# Fitting a nanobody to an Azoarcus anti-anti-sigma factor

The binder covers a helix and a neighbouring strand on its target, an anti-anti-sigma factor from Azoarcus. Every structure here is computed, and every effect comes from comparing models rather than from measurement.

Target sequence: MSHPADTDQPDAEDRLRVALTGDVDIYAAETLKAQLLDQLLRTRVLELDLAEVSLIDTAGMQILVLLKRTAEREGRELRLSQHSATAAEAIQFLGLGPFFGDPLPIQPQWT

Starting nanobody: QVQLVESGGGLVQPGRSLRLSCAASGYTISDKTMAWYRQAPGKQRELVASINSAGVMIYADSVKGRFTISRDNGKNTVYLQMNSLKPEDTAVYYCNVDIHKYWGQGTQVTVSS

Predicted structure:
């Protein structure tokens, strides 16, 4: 595919839903940023399914913050959904719920 | 000098499995993001799955739970295990190295009864 996407309106690029899997942490940070930005900049709405995020630390959270700010700057939208317990707890712990604006699941994850 | 050789495509019935391989030569993939994309007739090329050098994976929602991307850095190869194949998975599948930098020629996957 040539790069006519700058001038086209393909239907598949209006919304993109992808699942993120693995440890979203300091060790993944540089390559994860590029990986997720690539997806964000190809759609008007990017939905990230966080059900399979097994770990997220401060560096991983900073990448999600960067994605949200980039989406706003570029006139795009980032939505987070299906949060794993770990992801939801990290967002709540850091007080970032209002910043992202997505509903967080409330589940008993401990026993 | 850089070559990506895809293999493992074919014609299969719905519900069956295929495993795609992409062997890279002339380029070391161990510190790179690898991906599989697909393009069905009349559609835009879309991401199927990607895996970064730290093992973090992204899957298109349409293949989540059915497809698994993996890598073997020792063999300089990336794989796509495709289970529970559906007719809508019919497409040419392309290997991508280093976030759009290098592309394979594609391998056809056809799922029909």
């Amino acid at each position: 595919m040539s790069h006519p996407a700058d001038t086209d309106q393909p239907d598949a690029e209006d919304r993109l839903r992808v699942a993120l899997t693995g440890d979203v942490d300091i060790y993944a940070a540089e390559t994860l940023k590029a990986q997720l930005l690539d997806q964000l900049l190809r759609t008007r709405v990017l939905e990230l399914d966080l059900a399979e995020v097994s770990l997220i630390d401060t560096a991983g959270m900073q990448i999600l913050v960067l994605l949200k700010r980039t989406a706003e700057r570029e006139g795009r939208e980032l939505r987070l959904s299906q949060h794993s317990a770990t992801a939801a707890e990290a967002i709540q712990f850091l007080g970032l719920g209002p910043f992202f604006g997505d509903p967080l699941p409330i589940q008993p994850q401990w026993t | 000098q850089v070559q990506l050789v895809e293999s493992g495509g074919g014609l299969v019935q719905p519900g069956r499995s295929l495993r795609l391989s992409c062997a890279a030569s002339g380029y070391t993939i161990s510190d790179k993001t690898m991906a599989w994309y697909r393009q069905a007739p009349g559609k835009q090329r879309e991401l199927v799955a990607s895996i970064n050098s730290a093992g973090v994976m992204i899957y298109a929602d349409s293949v989540k739970g059915r497809f698994t991307i993996s890598r073997d850095n020792g063999k300089n190869t990336v794989y796509l295990q495709m289970n529970s194949l559906k007719p809508e998975d019919t497409a040419v599948y392309y290997c991508n190295v280093d976030i759009h930098k290098y592309w394979g020629q594609g391998t056809q996957v056809t799922v029909s009864s």

Numbering runs sequentially along each chain, without an antibody scheme. Each candidate alters the binder and is compared with the best design so far.

## S to A at position 50, N to G at 52, I to P at 58

In CDR2, S50 grazes target Q35, N52 hydrogen-bonds to target T31, and I58 packs against target V18, Q35 and L36. Which way does binding move?

Prediction: Sharply downward.

No reliable pose emerges. Proline may distort the backbone, but the three effects cannot be separated.

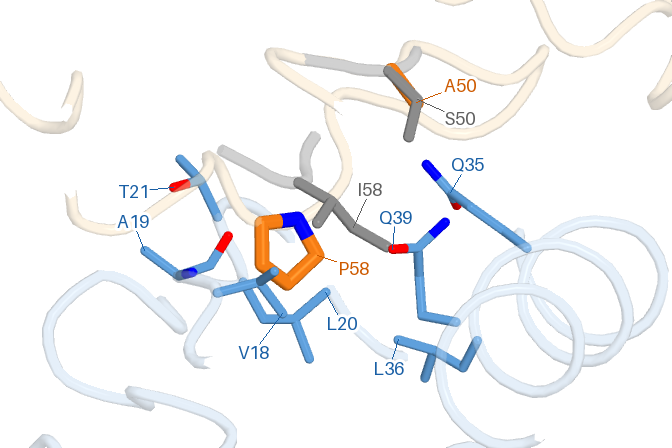
Changes at 50 and 58 overlaid on the earlier pose near target V18, Q35 and L36, with old side chains gray, new ones orange and target residues blue. Here and below, any dashes link polar atoms that lie close in one sampled model; the text goes by what most predictions agree on, which may be fewer bonds.

## T to R at position 33, S to Y at 53, Y to H at 59

T33 (CDR1) and S53 (CDR2) brush target T31, while Y59 pairs backbones with target A19. Should you expect binding to stay intact?

Prediction: No, it becomes much worse.

The binder docks differently, with Y53 meeting target R79 and D102, and H59 making no lasting contact. The bulkier residues may not fit the original site.

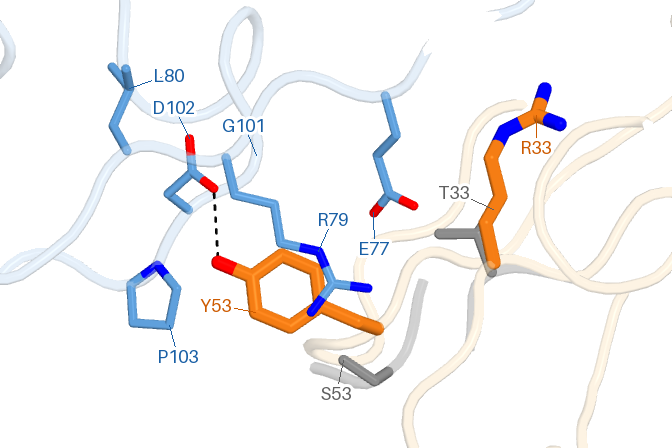
Changes at 33 and 53 near target E77, R79 and D102, with the old binder overlaid on the new pose.

## I to V at position 99

In CDR3, I99 rests against A34, Q35 and D38 of the target helix. Is this candidate a stronger binder?

Prediction: Yes, stronger, and it becomes the best design so far.

V99 keeps all three partners, and the binder's framework Y37 gains a hydrogen bond to target Q35. Losing a methylene may let the helix settle closer.

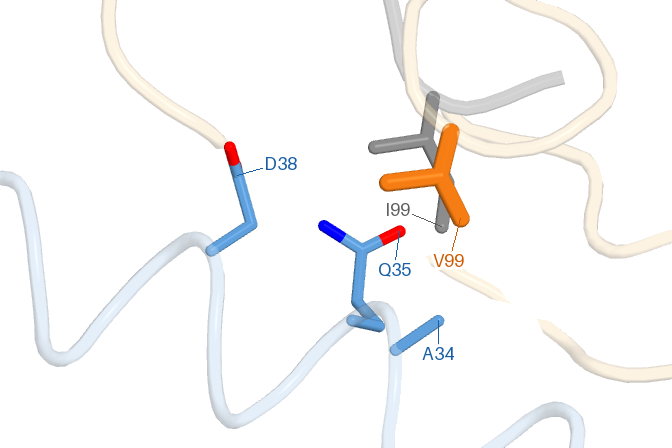
I to V at position 99, beside target A34, Q35 and D38.

## A to G at position 54

A54 in CDR2 lies against target A28. In which direction does binding go?

Prediction: Neither way appreciably, and A54 stays.

Glycine only skims target A28, so the alanine methyl probably contributes little.

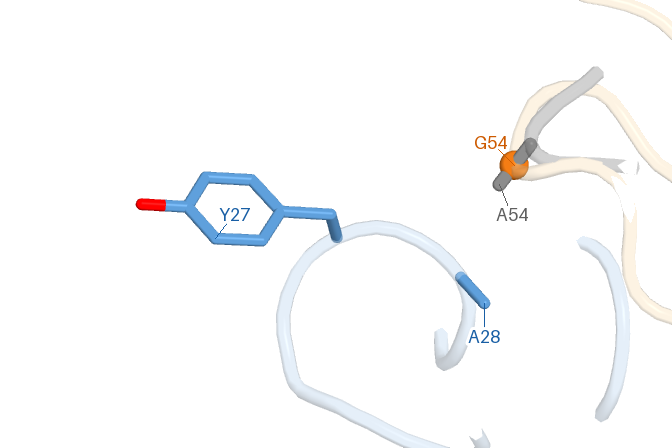
A to G at position 54, beside target Y27 and A28.

## I to V at position 58

I58 sits between strand and helix, touching target V18, L32, Q35 and L36. Does valine preserve binding or alter it?

Prediction: It alters it, greatly for the worse.

V58 reaches only target V18, and the binder's V99 loses target Q35. The substitution that helps at 99 apparently leaves this hydrophobic groove underfilled.

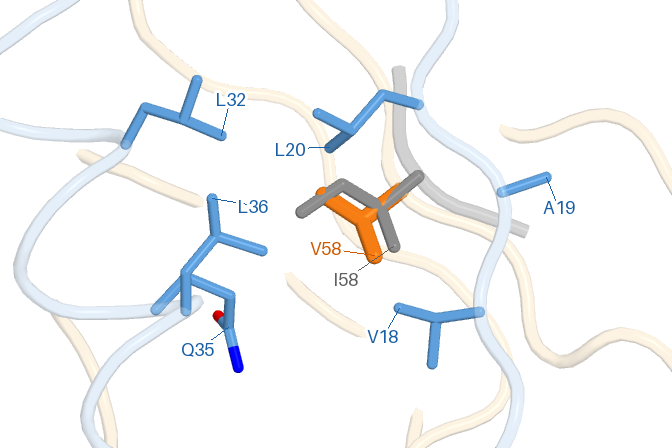
I to V at position 58, among target V18, L32, Q35 and L36.

## H to G at position 100

H100 in CDR3 hydrogen-bonds to target D38 and R42. Does the glycine candidate bind more strongly?

Prediction: No, far more weakly.

G100 holds no steady contact. The binder's Y37 and N52 each lose a hydrogen bond, although S50 gains one to target Q35. A side chain here seems to anchor the wider interface.

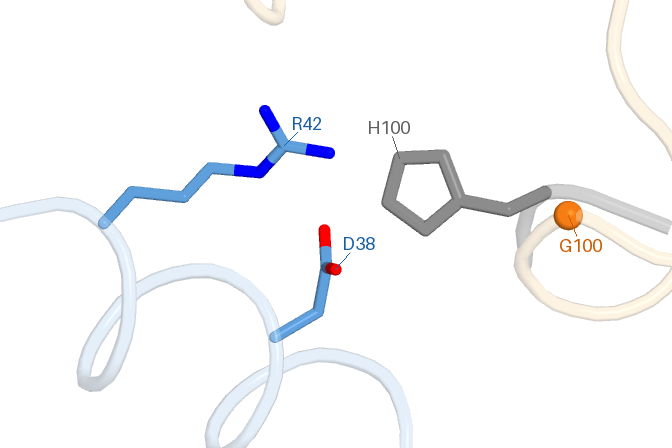
H to G at position 100, beside target D38 and R42.

## T to V at position 33, A to G at 54, M to I at 57

T33 brushes target T31 and Q35, A54 touches target A28, and M57 meets target T21 through both backbone and packing. Does binding rise or fall?

Prediction: It falls.

V33 packs against target T31, but G54 loses contact, I57 keeps only its backbone bond, and the binder's N52 loses its hydrogen bonds. Since G54 alone is neutral, the other changes or the combination probably explain the drop.

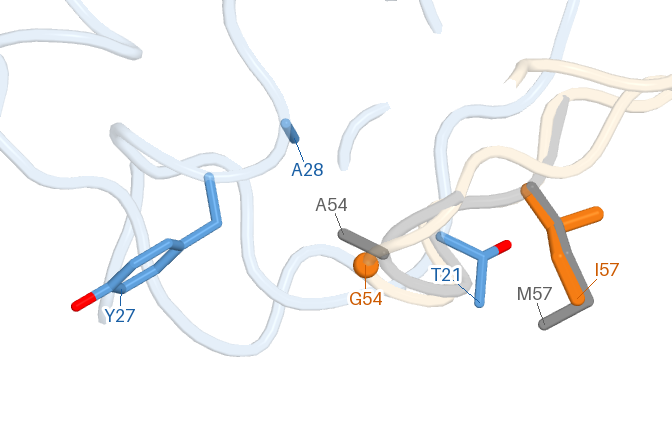
Changes at 54 and 57, beside target T21, Y27 and A28.

## D to V at position 31, A to I at 54, V to D at 56

D31 in CDR1 has no regular partner. A54 touches target A28, and V56 touches target A28 and L32. Is binding left intact?

Prediction: No, it is far worse.

The model finds no convincing pose. Burying aspartate against hydrophobic residues and crowding position 54 are both plausible causes.

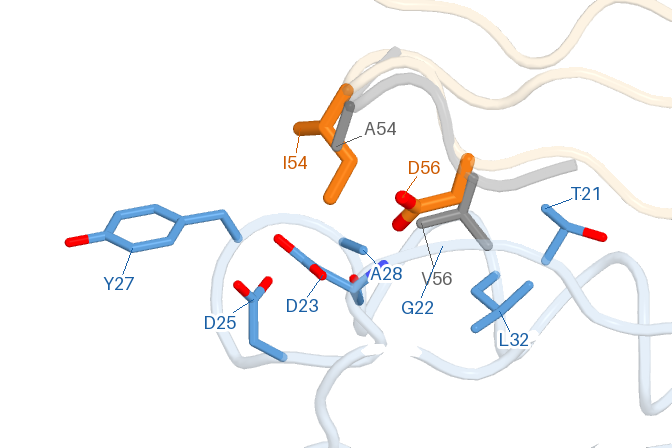
Changes at 54 and 56 overlaid on the earlier pose near target A28 and L32.

## V to I at position 56

V56 nestles against target A28 and L32. Does isoleucine make a stronger binder?

Prediction: No, a much weaker one.

I56 keeps both partners and adds target G22 and D23. The contacts do not explain the loss, though the extra carbon may crowd that target loop.

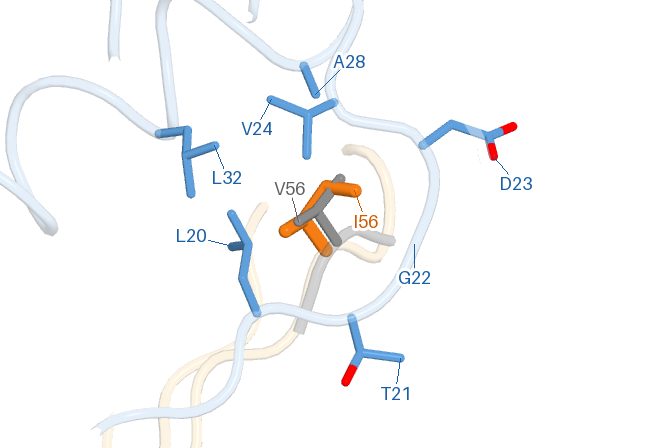
V to I at position 56, among target G22, D23, A28 and L32.

## D to N at position 31, N to D at 52, G to E at 55

D31 has no regular partner, N52 hydrogen-bonds to target T31 and the A28 backbone, and G55 skims target T21. Where does binding head?

Prediction: Steeply downward.

The binder shifts, leaving D52 near the like-charged target E77 and breaking the framework salt bridges from D61 to target R17 and K64 to target D49. The added acids may suit the original site poorly.

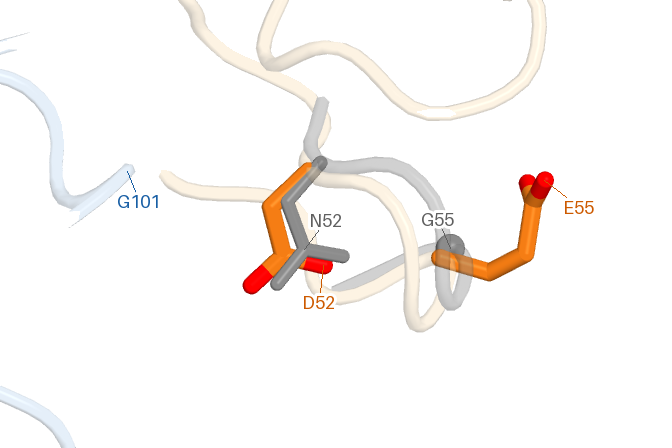
Changes at 52 and 55 near target G101, with the old binder overlaid on the new pose.

## M to S at position 57

M57 pairs backbones with target T21 and packs against it. Would serine leave binding as it is?

Prediction: No, it makes it worse.

S57 keeps the pairing and adds a hydrogen bond to target T21, but the packing disappears. Methionine's long, flexible side chain is probably worth more than that bond.

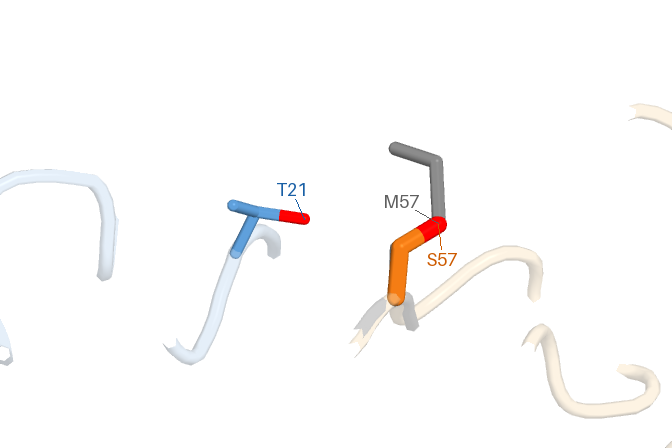
M to S at position 57, beside target T21.

## A to L at position 54

A54 faces target A28 near the start of the helix. Is the leucine candidate stronger?

Prediction: No, much weaker.

It has no dependable pose. With glycine tolerated, the likely reading is that this position has room only for small residues.

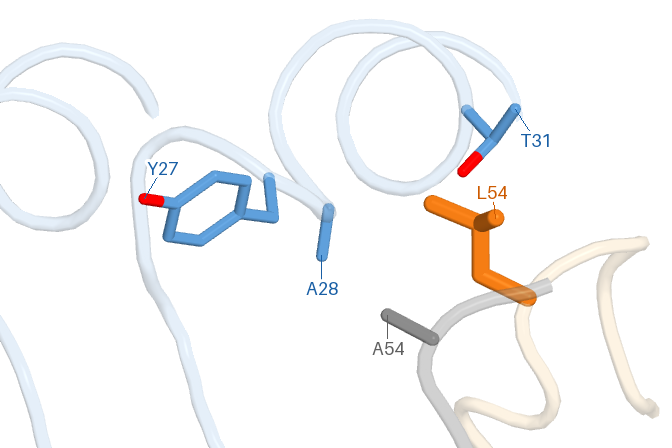
A to L at position 54, near target Y27, A28 and T31.

## M to I at position 57, V to I at 99, H to G at 100

M57 lies on target T21, V99 on target A34, Q35 and D38, and H100 bonds to target D38 and R42. Which direction does binding take?

Prediction: Far downward.

No credible pose remains. The changes at 99 and 100 are each unfavorable alone, so their costs probably combine.

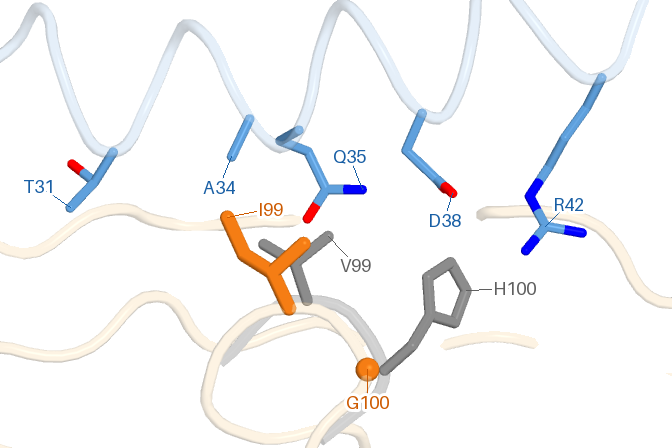
Changes at 99 and 100 overlaid on the earlier pose near target A34, Q35, D38 and R42.

## H to R at position 100

H100 packs against target D38 and hydrogen-bonds to both it and target R42. Should you expect arginine to affect binding?

Prediction: Yes, for the better, and R100 is carried forward with V99.

R100 forms a salt bridge with target D38 and packs against D38 and R42. These gains apparently outweigh repulsion from the positive target R42.

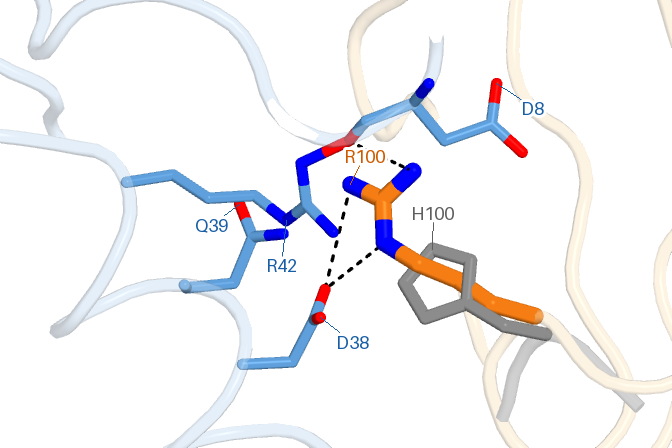
H to R at position 100, beside target D38 and R42.

## R to K at position 100

R100 pairs with target D38 and lies against target R42. Does lysine bind more strongly?

Prediction: No, more weakly.

K100 retains the salt bridge and the nearby like charge but stops packing against target R42. Arginine's flat guanidinium group, which can stack against another arginine, may make the difference.

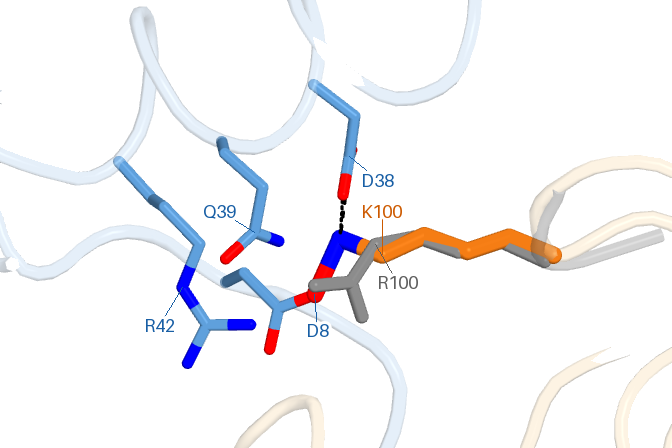
R to K at position 100, beside target D38 and R42.

## T to N at position 33, N to S at 52, S to N at 53

T33 and S53 make only glancing contacts, while N52 hydrogen-bonds to target T31 and the A28 backbone. Does binding go up or down?

Prediction: Up, and all three changes join the best design so far.

S52 gives up those bonds, but N53 bonds to target T31 and the Y27 backbone, and N33 to target Q35. The binder's V56 also reaches target V24. The rearranged network probably suits the helix better, though no single change can be credited.

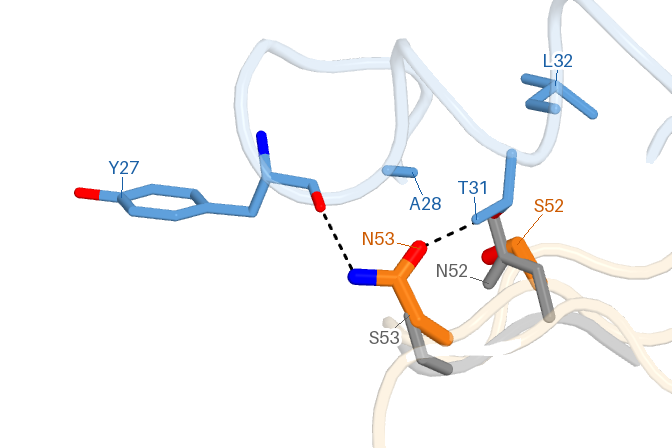
Changes at 52 and 53, beside target Y27, A28, T31 and L32.

## S to F at position 52

S52 lightly touches target A28, T31 and L32. Does binding stay the same with phenylalanine?

Prediction: No, it worsens greatly.

The model cannot place the binder with confidence. Light contact need not mean spare room, and the ring probably collides with the helix.

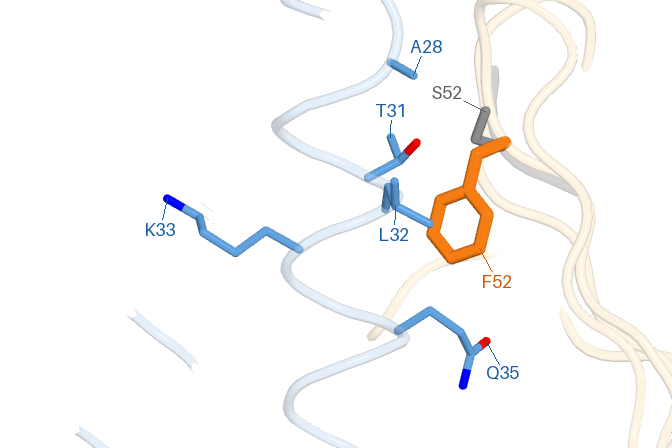
S to F at position 52, overlaid on the earlier pose near target A28, T31 and L32.

## D to E at position 31

The binder's D31 now just brushes the target's T31. Is the glutamate candidate stronger?

Prediction: No, about equivalent, so D31 remains.

E31 makes the same faint contact, as expected at the rim of an interface.

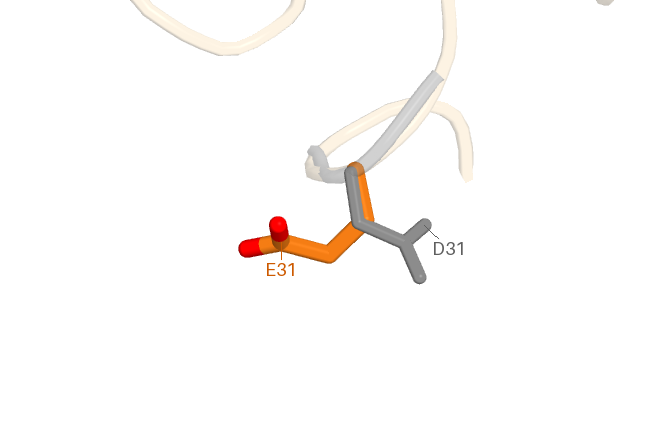
D to E at position 31, with no target residue close enough to draw.

## D to L at position 31, I to V at 58, V to Y at 99

D31 grazes target T31, I58 fills the groove beside target V18, and V99 lies on target A34, Q35 and D38. How does binding shift?

Prediction: Sharply downward.

No trustworthy pose appears. V58 is costly even alone, and tyrosine may overfill position 99.

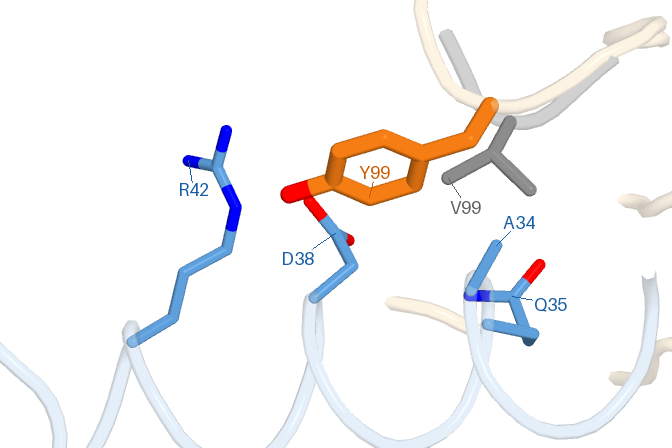
V to Y at position 99, overlaid on the earlier pose near target A34, Q35 and D38.

## What this target wants

The best design overall carries N33, S52, N53, V99 and R100. It has a confidently modelled interface and is predicted to bind far better than the starting nanobody.

Final sequence: QVQLVESGGGLVQPGRSLRLSCAASGYTISDKNMAWYRQAPGKQRELVASISNAGVMIYADSVKGRFTISRDNGKNTVYLQMNSLKPEDTAVYYCNVDVRKYWGQGTQVTVSS

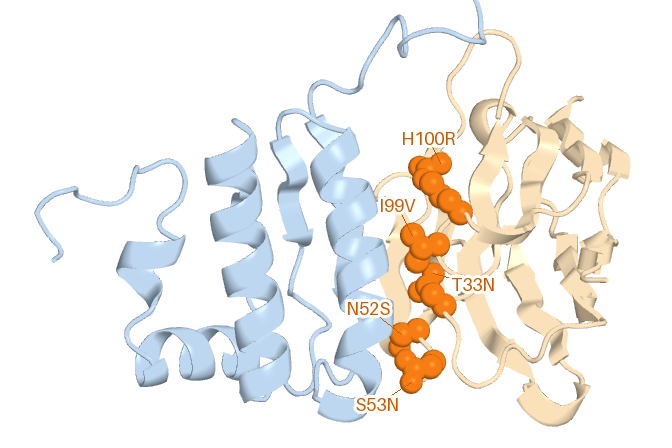
The final complex, with the target pale blue, the binder pale orange and changed side chains as orange spheres.

Along the target strand, the predictions favor keeping the backbone pairing from binder positions 57, 59 and 61, with methionine at 57 to pack against target T21. The salt bridges from binder D61 and K64 also persist, though neither position is varied. Between strand and helix, hydrophobic size matters closely: valine at 56 and isoleucine at 58.

Along the target helix, they favor the set N33, S52 and N53, whose asparagines bond to target Q35, T31 and Y27. They also favor alanine or glycine at 54, compact valine at 99, and arginine at 100 to engage target D38 and R42.

They argue against bulk at 52 or 54, lengthening 56, shortening 57 or 58, and removing the side chain at 100. New acids in CDR2 also look unfavorable, although they appear only alongside other changes.